User: A leucine on one helix of the AMP-binding protein from Pseudomonas aeruginosa sits among the aromatic side chains of a modelled nanobody. What surrounds it?

Target: AAGVHGEIELSYRELNRRANVLAHRLRAEGVGPDVPVGIAMQRSPELVVALLAALKAGGAYVPMDPSYPAERLAFLAEDSGIGLLLTQTFLQDELPFNAQLTNLCLDDPSLF

Starting nanobody: EVQLVESGGGLVQAGGSLRLSCVASGIISDDNFLAWYRQPPGNERDWVATIYQKLTFYADSVKGRFTVSRDNAKNTLYLQMNSLEPEDTATYYCWDSRNGIWGQGTLVTVSS

A model of the two together, with the target as the first chain:
């Protein structure tokens, strides 16, 4: 699998800062050891932010590889009972969401 | 089916040091997020430290005193804890992103 180093790099400090902001948001949304967050993102610096934030919030996340067939992604979302998905703007229209799933797009800088 | 076994806990005086180990039954790699958490008596489980590739991240309460590391050849995650304080008393758990499971924990008691 490709590493987290793409064409866009984040400094160690900025990566950690973004992860802290997101972790607080995840906790405010109810994410914790028993309440997972879904993560459907391509490999990128944003993915590292998402994973680190999930760990900081309690370690509970559901990996939902965007390359999976839509039916498998829909099943993972329903079976896991997530209410919150960390994703990327360009993936939003391709993922099989229901209207009750809240998306956070980590490539949106206003989130941080 | 990967299992995680923590060890190295015990009773130590304030100012002392301990080294915790977490041995995985499966292979760990640089692509795994590996983390330490702790659960103080009567409190929720708190994130302590994470290692991913060359990057390490620490909770503010332990930064400068604790060091997370790993030895992939031994499938082992370590936590070196220095300058221990009574507030560090907790059951310490390791966590591996690939299987989403917790170890059984190892108790660290820091006496004043």
């Amino acid at each position: 699998a490709a590493g987290v180093h793409g064409e866009i790099e984040l400094s160690y400090r900025e990566l950690n800062r973004r992860a802290n902001v997101l972790a607080h948001r995840l906790r405010a949304e109810g994410v914790g050891p028993d309440v997972p967050v879904g993560i459907a993102m391509q490999r990128s610096p944003e993915l590292v932010v998402a994973l680190l934030a999930a760990l900081k919030a309690g370690g509970a996340y559901v990996p939902m590889d965007p390359s999976y067939p839509a039916e498998r992604l829909a099943f993972l979302a329903e079976d896991s009972g997530i209410g919150l998905l960390l994703t990327q703007t360009f993936l939003q229209d391709e993922l099989p969401f229901n209207a009750q799933l809240t998306n956070l797009c980590l490539d949106d800088p206003s989130l941080f | 089916e990967v299992q995680l076994v923590e060890s190295g806990g015990g009773l130590v005086q304030a100012g002392g040091s301990l080294r915790l180990s977490c041995v995985a039954s499966g292979i760990i790699s640089d692509d795994n997020f590996l983390a330490w958490y702790r659960q103080p008596p009567g409190n929720e489980r708190d994130w302590v430290a994470t290692i991913y590739q060359k990057l390490t991240f620490y909770a503010d309460s332990v930064k400068g005193r604790f060091t997370v590391s790993r030895d992939n050849a031994k499938n082992t995650l370590y936590l070196q804890m220095n300058s221990l304080e009574p507030e560090d008393t907790a059951t310490y758990y390791c966590w591996d992103s690939r299987n989403g499971i917790w170890g059984q924990g190892t108790l660290v008691t820091v006496s004043s």

Expert: That is target L55, numbering each chain sequentially rather than by an antibody scheme. It lies in a greasy helical patch with target V48, L51 and L52, flanked by Y12 on another helix and Y61 on a strand. Binder F33, Y37, W47, T50 and W95 all rest against it. Every structure and binding effect here is computed and would need confirming by experiment.

User: Binder D31 in CDR1 grazes target R43, and the binder's own L55, in CDR2, rests on target Y12. Is the D31T, L55K variant a stronger binder than the start?

Expert: No, it is predicted to be weaker, with no reliable pose. Lysine may suit the tyrosine ring less well than leucine, but the lost aspartate could also matter.

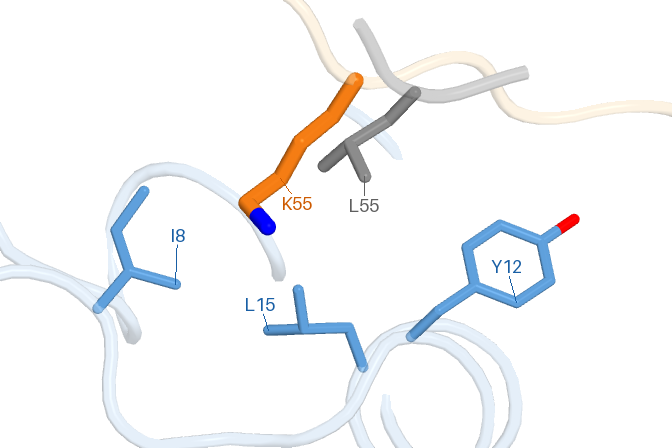
Binder L55K near target I8, Y12 and L15, with the old side chain gray, the new one orange and target residues blue. Dashes in these pictures mark polar contacts in a single prediction; the text follows the consensus of the predictions, so the two can differ.

User: Binder T56 hydrogen-bonds to target Y12 through its backbone, while G100 in CDR3 makes no lasting contact. What is the net effect of T56G with G100R?

Expert: A large predicted gain, making this the best design so far. G56 keeps the backbone bond, and R100 hydrogen-bonds to the backbone of target Y61 and lies against P63. Arginine's long reach plausibly extends the interface, though the pairing prevents crediting either substitution alone.

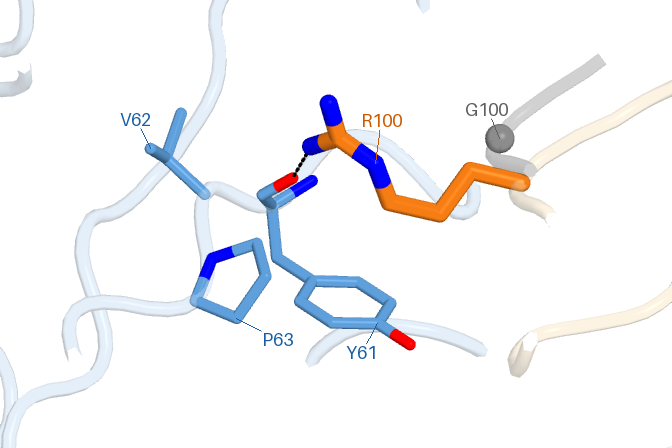
Binder G100R beside target Y61, V62 and P63.

User: In that design, binder Y52 in CDR2 leans on target V48. Summarise the consequence of Y52S.

Expert: Greatly reduced predicted binding, and no dependable pose. Serine is probably too short and polar to cover the valine as a ring does.

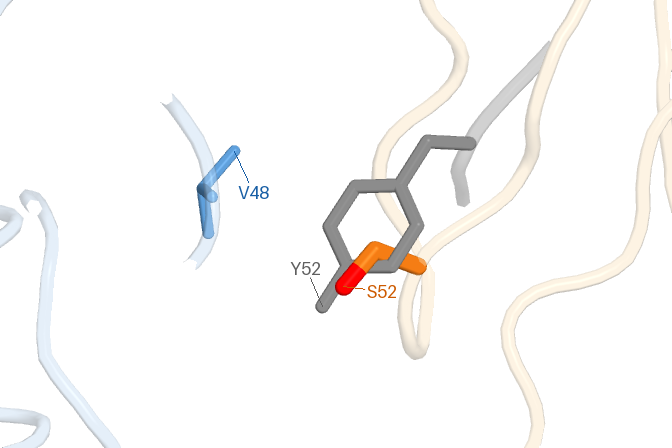
Binder Y52S beside target V48.

User: Binder F33 in CDR1 sits on target V48, L51, L52 and L55, and R100 holds target Y61 and P63. Is F33Y with R100W harmful or helpful?

Expert: Very harmful in the prediction, which finds no convincing complex. Tyrosine brings a hydroxyl to a greasy patch, and tryptophan may miss arginine's hydrogen bond. Either could be responsible.

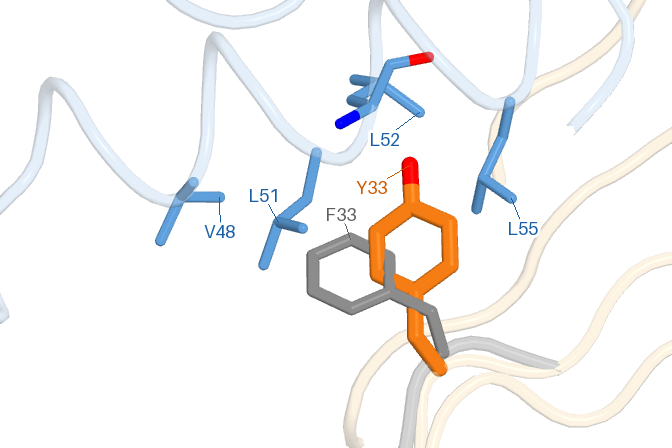
Binder F33Y, laid onto the earlier pose, with target V48, L51, L52 and L55.

User: Binder F57 in CDR2 touches target Y12, L15, N16 and L52. Does F57L, together with F33L on the greasy patch, reduce binding?

Expert: Yes, predicted binding drops sharply and the pose becomes uncertain. Leucine is still hydrophobic, so the loss of a broad, flat ring at one or both positions is the likely cause.

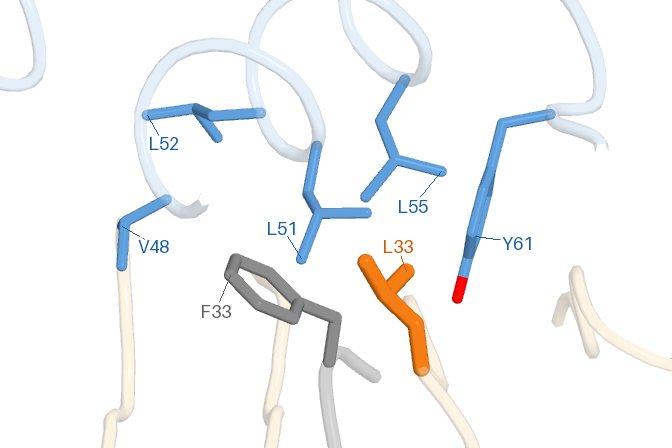
Binder F33L with target V48, L51, L52, L55 and Y61.

User: Binder S97 in CDR3 makes a backbone hydrogen bond to target Y61. Is S97R likely to make the binder stickier?

Expert: No, it is expected to be far less sticky, and no trustworthy pose emerges. A backbone bond requires a close approach, which may leave no room for a long, charged side chain.

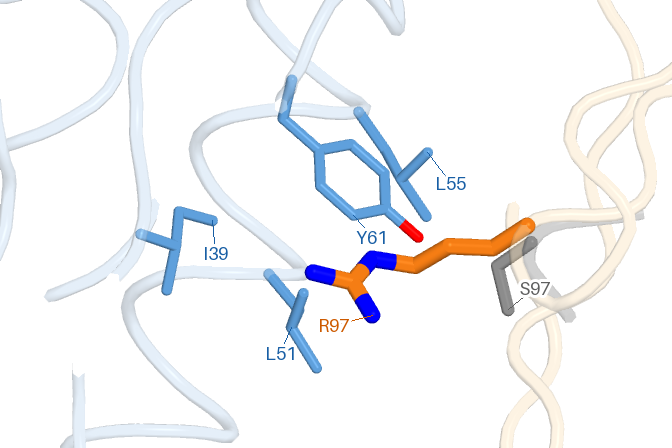
Binder S97R, laid onto the earlier pose, with target I39, L51, L55 and Y61.

User: Binder T50 in CDR2 touches target L52, part of the patch under F33. Is the F33L, T50Q variant stronger than the best design so far?

Expert: No, it is modelled as much weaker, without a settled pose. Glutamine's polar amide seems a poor partner for leucine, but F33L could account for the loss by itself.

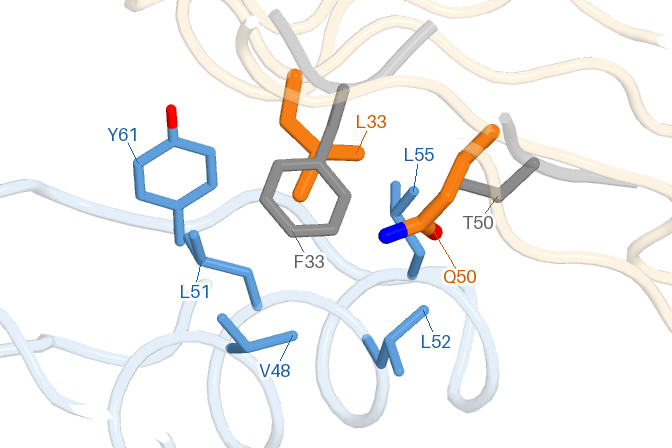
Binder F33L and T50Q with target V48, L51, L52, L55 and Y61.

User: What is the net effect of F33W with F57L, replacing the binder's rings on the greasy patch and beside target Y12?

Expert: A large computed loss, with no credible pose. Tryptophan may crowd the patch, or leucine may cover too little around target Y12. This pair cannot tell us which.

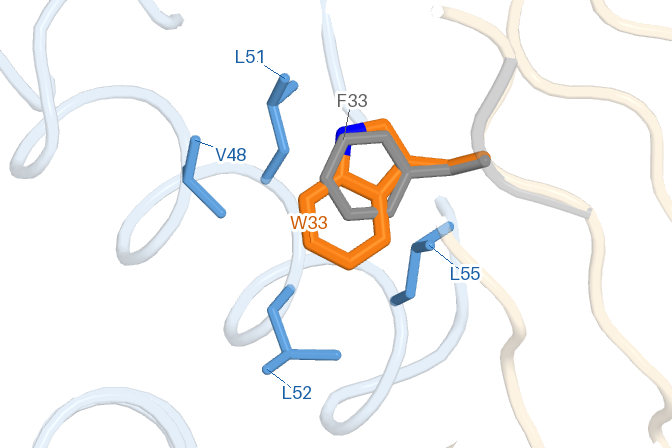
Binder F33W, laid onto the earlier pose, with target V48, L51, L52 and L55.

User: Summarise the consequence of F33L alone, where the binder's ring meets target V48, L51, L52 and L55.

Expert: Sharply reduced predicted binding, and the model cannot place the binder reliably. This substitution is enough to explain the earlier pairs containing it, so those say little about F57L or T50Q. Hydrophobicity without the ring's shape appears insufficient here.

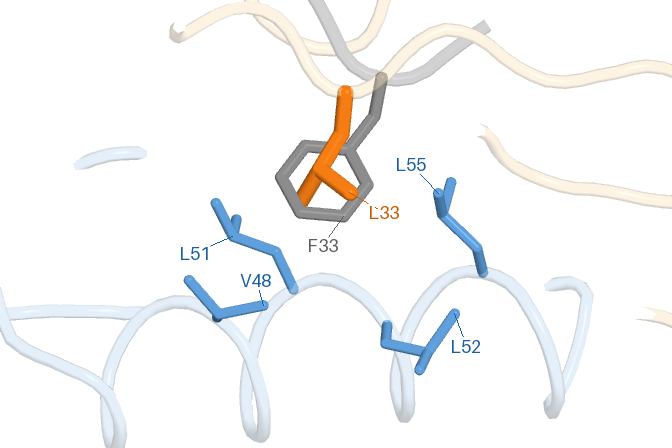
Binder F33L with target V48, L51, L52 and L55.

User: Is S97Y, at the binder serine whose backbone bonds to target Y61, harmful or helpful?

Expert: It is predicted to be very harmful, leaving the pose unresolved. Tyrosine and arginine differ in charge but are both bulky, which points to limited space.

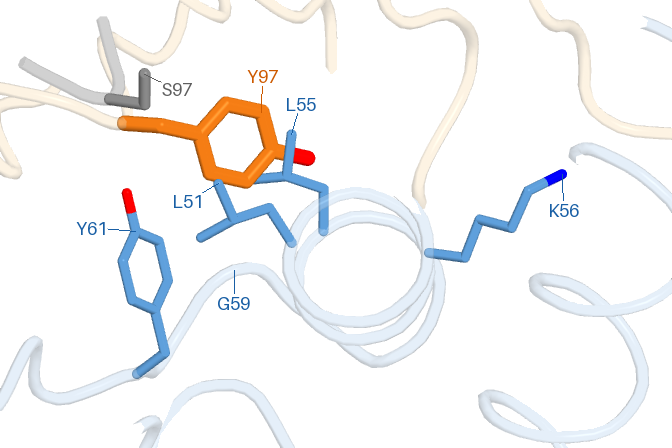
Binder S97Y, laid onto the earlier pose, with target L51, L55, K56, G59 and Y61.

User: Does T50I, changing the binder threonine against target L52, reduce binding?

Expert: No, it greatly increases predicted binding, and this becomes the best design so far. I50 contacts both target L52 and L55, and binder R100 now also rests against target Y61. Isoleucine keeps threonine's branched shape but trades the hydroxyl for more hydrocarbon, which probably fits the leucines better.

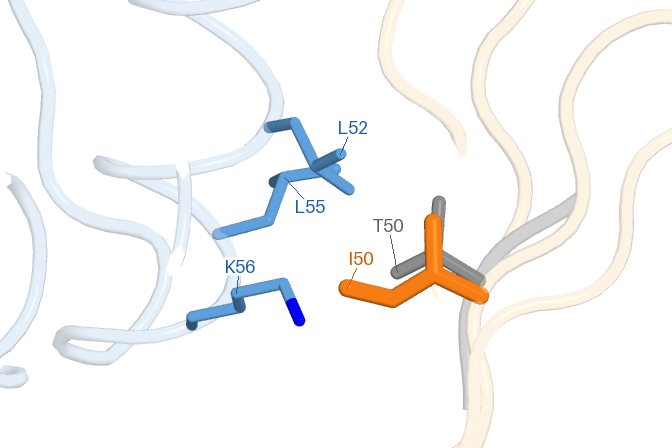
Binder T50I with target L52, L55 and K56.

User: With I50 in place, binder F33 still covers target V48, L51, L52 and L55. Is F33Y alone likely to make it stickier?

Expert: No, likely far less sticky, as the prediction yields no firm pose. The only addition is a hydroxyl, which presumably crowds the patch or is buried without a hydrogen-bond partner.

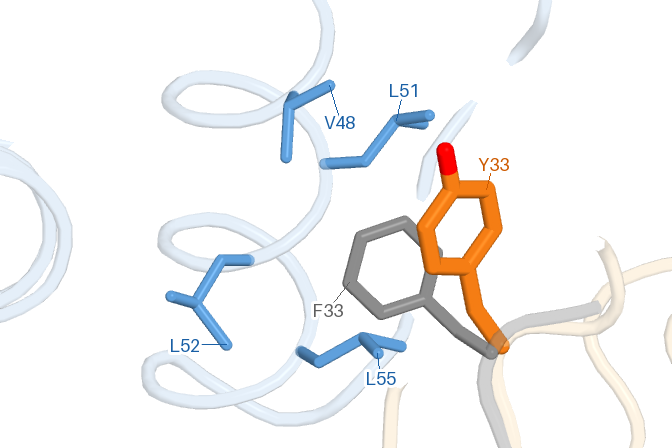
Binder F33Y, laid onto the earlier pose, with target V48, L51, L52 and L55.

User: Binder I50 lies on target L52 and L55, and G56 has its backbone bond to target Y12. Is the I50P, G56F variant a stronger binder?

Expert: No, it is computed to be much weaker, with no reliable placement. Proline lacks a backbone NH and may distort the strand carrying CDR2, though phenylalanine could contribute too.

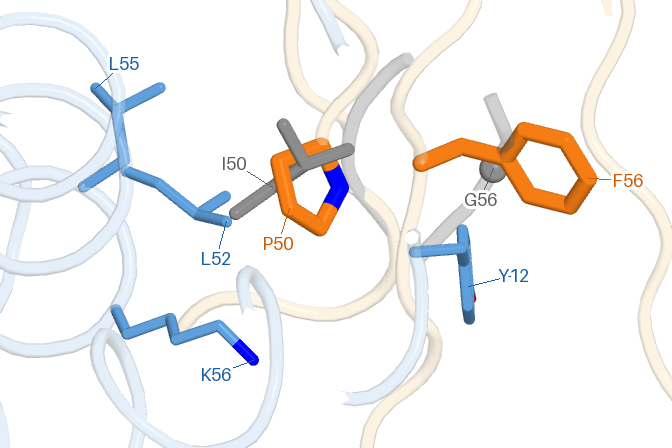
Binder I50P and G56F, laid onto the earlier pose, with target Y12, L52, L55 and K56.

User: What is the net effect of G56K alone, at the binder glycine bonded to target Y12?

Expert: Essentially none is predicted, so glycine stays. K56 in the binder keeps the same backbone bond. Its side chain apparently points away from the target, suggesting that glycine is not essential.

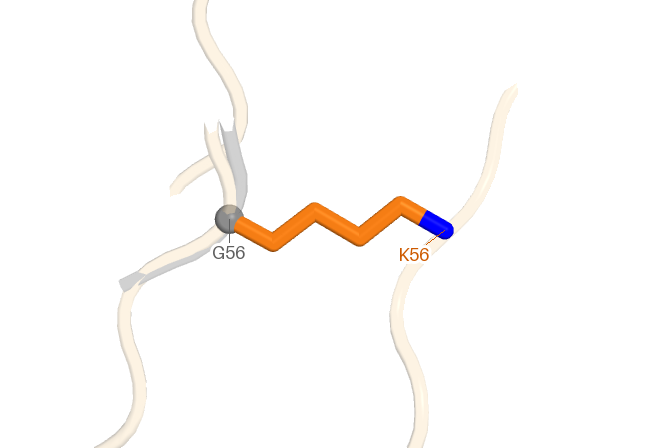
Binder G56K, with no target residue close enough to be drawn.

User: Summarise the consequence of I50A with G56N, at the binder positions meeting target L52 and L55, and target Y12.

Expert: Greatly reduced predicted binding. A50 only brushes target L55, and N56 loses the bond to target Y12. Binder A35, Y37 and W47 pick up contacts with the target leucines, while F57, W95 and R100 lose those with target N16, L55 and Y61, respectively. The interface may be shifting around the gap alanine leaves, but asparagine's share is unknown.

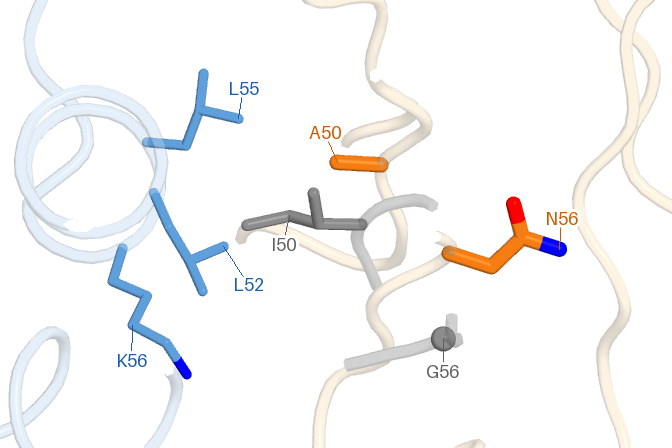
Binder I50A and G56N with target L52, L55 and K56.

User: Binder Y52 rests on target V48, and S97 now only grazes target Y61. Is Y52F with S97T harmful or helpful?

Expert: Neither; it is predicted to be roughly neutral and is not carried forward. F52 still covers target V48, suggesting the ring matters more than the hydroxyl. T97 touches target L55 and Y61 and restores the backbone bond. Binder W95 loses target L55 and R100 stops resting on target Y61, perhaps offsetting those gains.

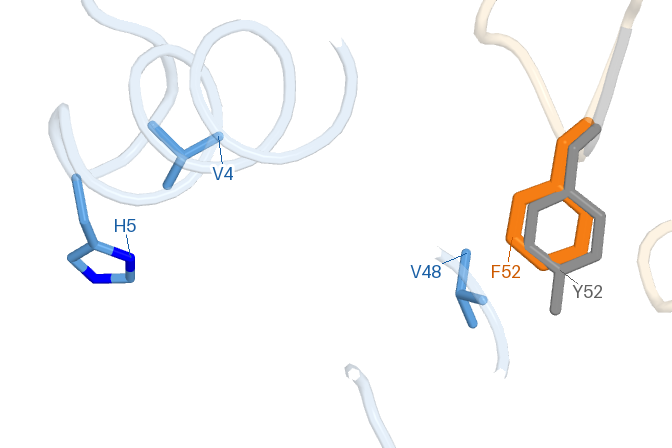
Binder Y52F with target V4, H5 and V48.

User: Binder F33 covers the greasy patch, and F57 spans target Y12, L15, N16 and L52. Does F33I with F57V reduce binding?

Expert: Yes, heavily in the prediction, and no stable placement is found. Branched side chains probably cannot cover what the rings do. Given the other results at binder position 33, the share of F57V remains unclear.

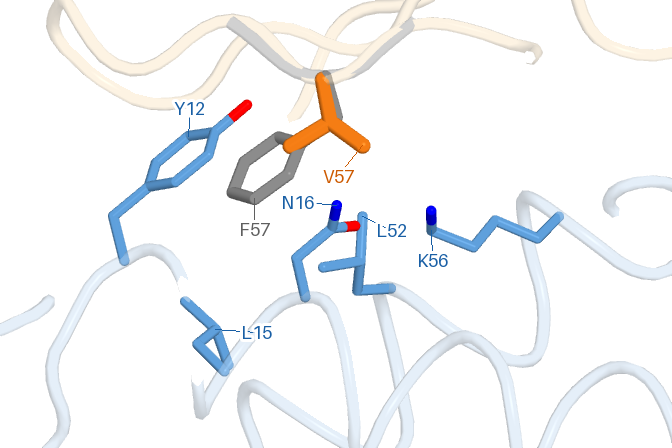
Binder F57V, laid onto the earlier pose, with target Y12, L15, N16, L52 and K56.

User: Binder W95 in CDR3 lies against target L55 and Y61, while S97 just brushes target Y61. Is W95L with S97A likely to make the binder stickier?

Expert: Yes, it is predicted to be stickier, and both are kept. L95 hardly reaches target L55, but A97 rests on that leucine and makes the backbone bond to target Y61. Less bulk may let CDR3 settle closer, although neither substitution is tested alone.

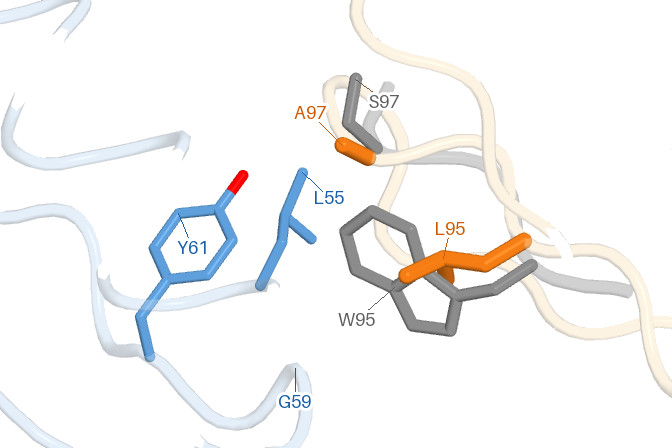
Binder W95L and S97A with target L55, G59 and Y61.

User: Which design is best overall?

Expert: The one carrying T50I, T56G, W95L, S97A and G100R. It is predicted to bind far better than the start, with a confidently modelled interface.

Final nanobody: EVQLVESGGGLVQAGGSLRLSCVASGIISDDNFLAWYRQPPGNERDWVAIIYQKLGFYADSVKGRFTVSRDNAKNTLYLQMNSLEPEDTATYYCLDARNRIWGQGTLVTVSS

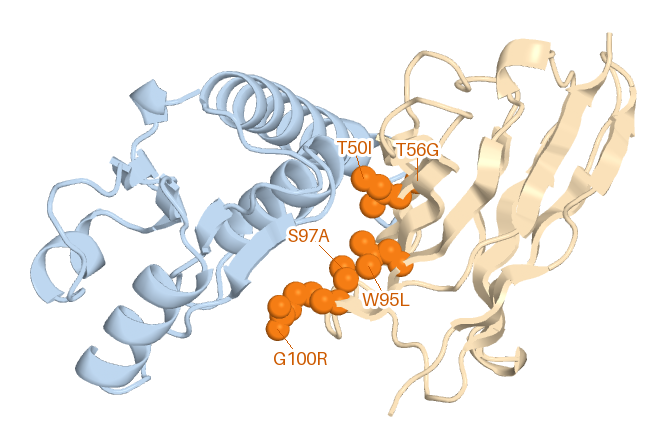
The final complex, target pale blue and binder pale orange, with side chains that differ from the start as orange spheres.

User: What does this target want from a binder?

Expert: The predictions favor closely fitted hydrophobic cover over target V48, L51, L52 and L55. That means phenylalanine at binder position 33, isoleucine at 50 and an aromatic ring at 52.

At the edges, they favor hydrogen bonds from the binder's backbone, at 56 to target Y12 and at 97 to target Y61. Position 56 accepts glycine or lysine, while 97 suits a small side chain, with alanine alongside L95 faring best. Binder R100 reaches target Y61 and P63, and binder L55 and F57 rest on target Y12, though none is varied alone. The final model also has untested framework contacts: binder Y37 bonds to the backbone of target L55, W47 lies on target K56, and E44 forms a salt bridge with target R27.

The predictions argue against leucine or tyrosine at binder position 33, serine at 52 and bulky residues at 97. Alanine, proline and glutamine at 50 also look unfavorable, though each appears only with another substitution.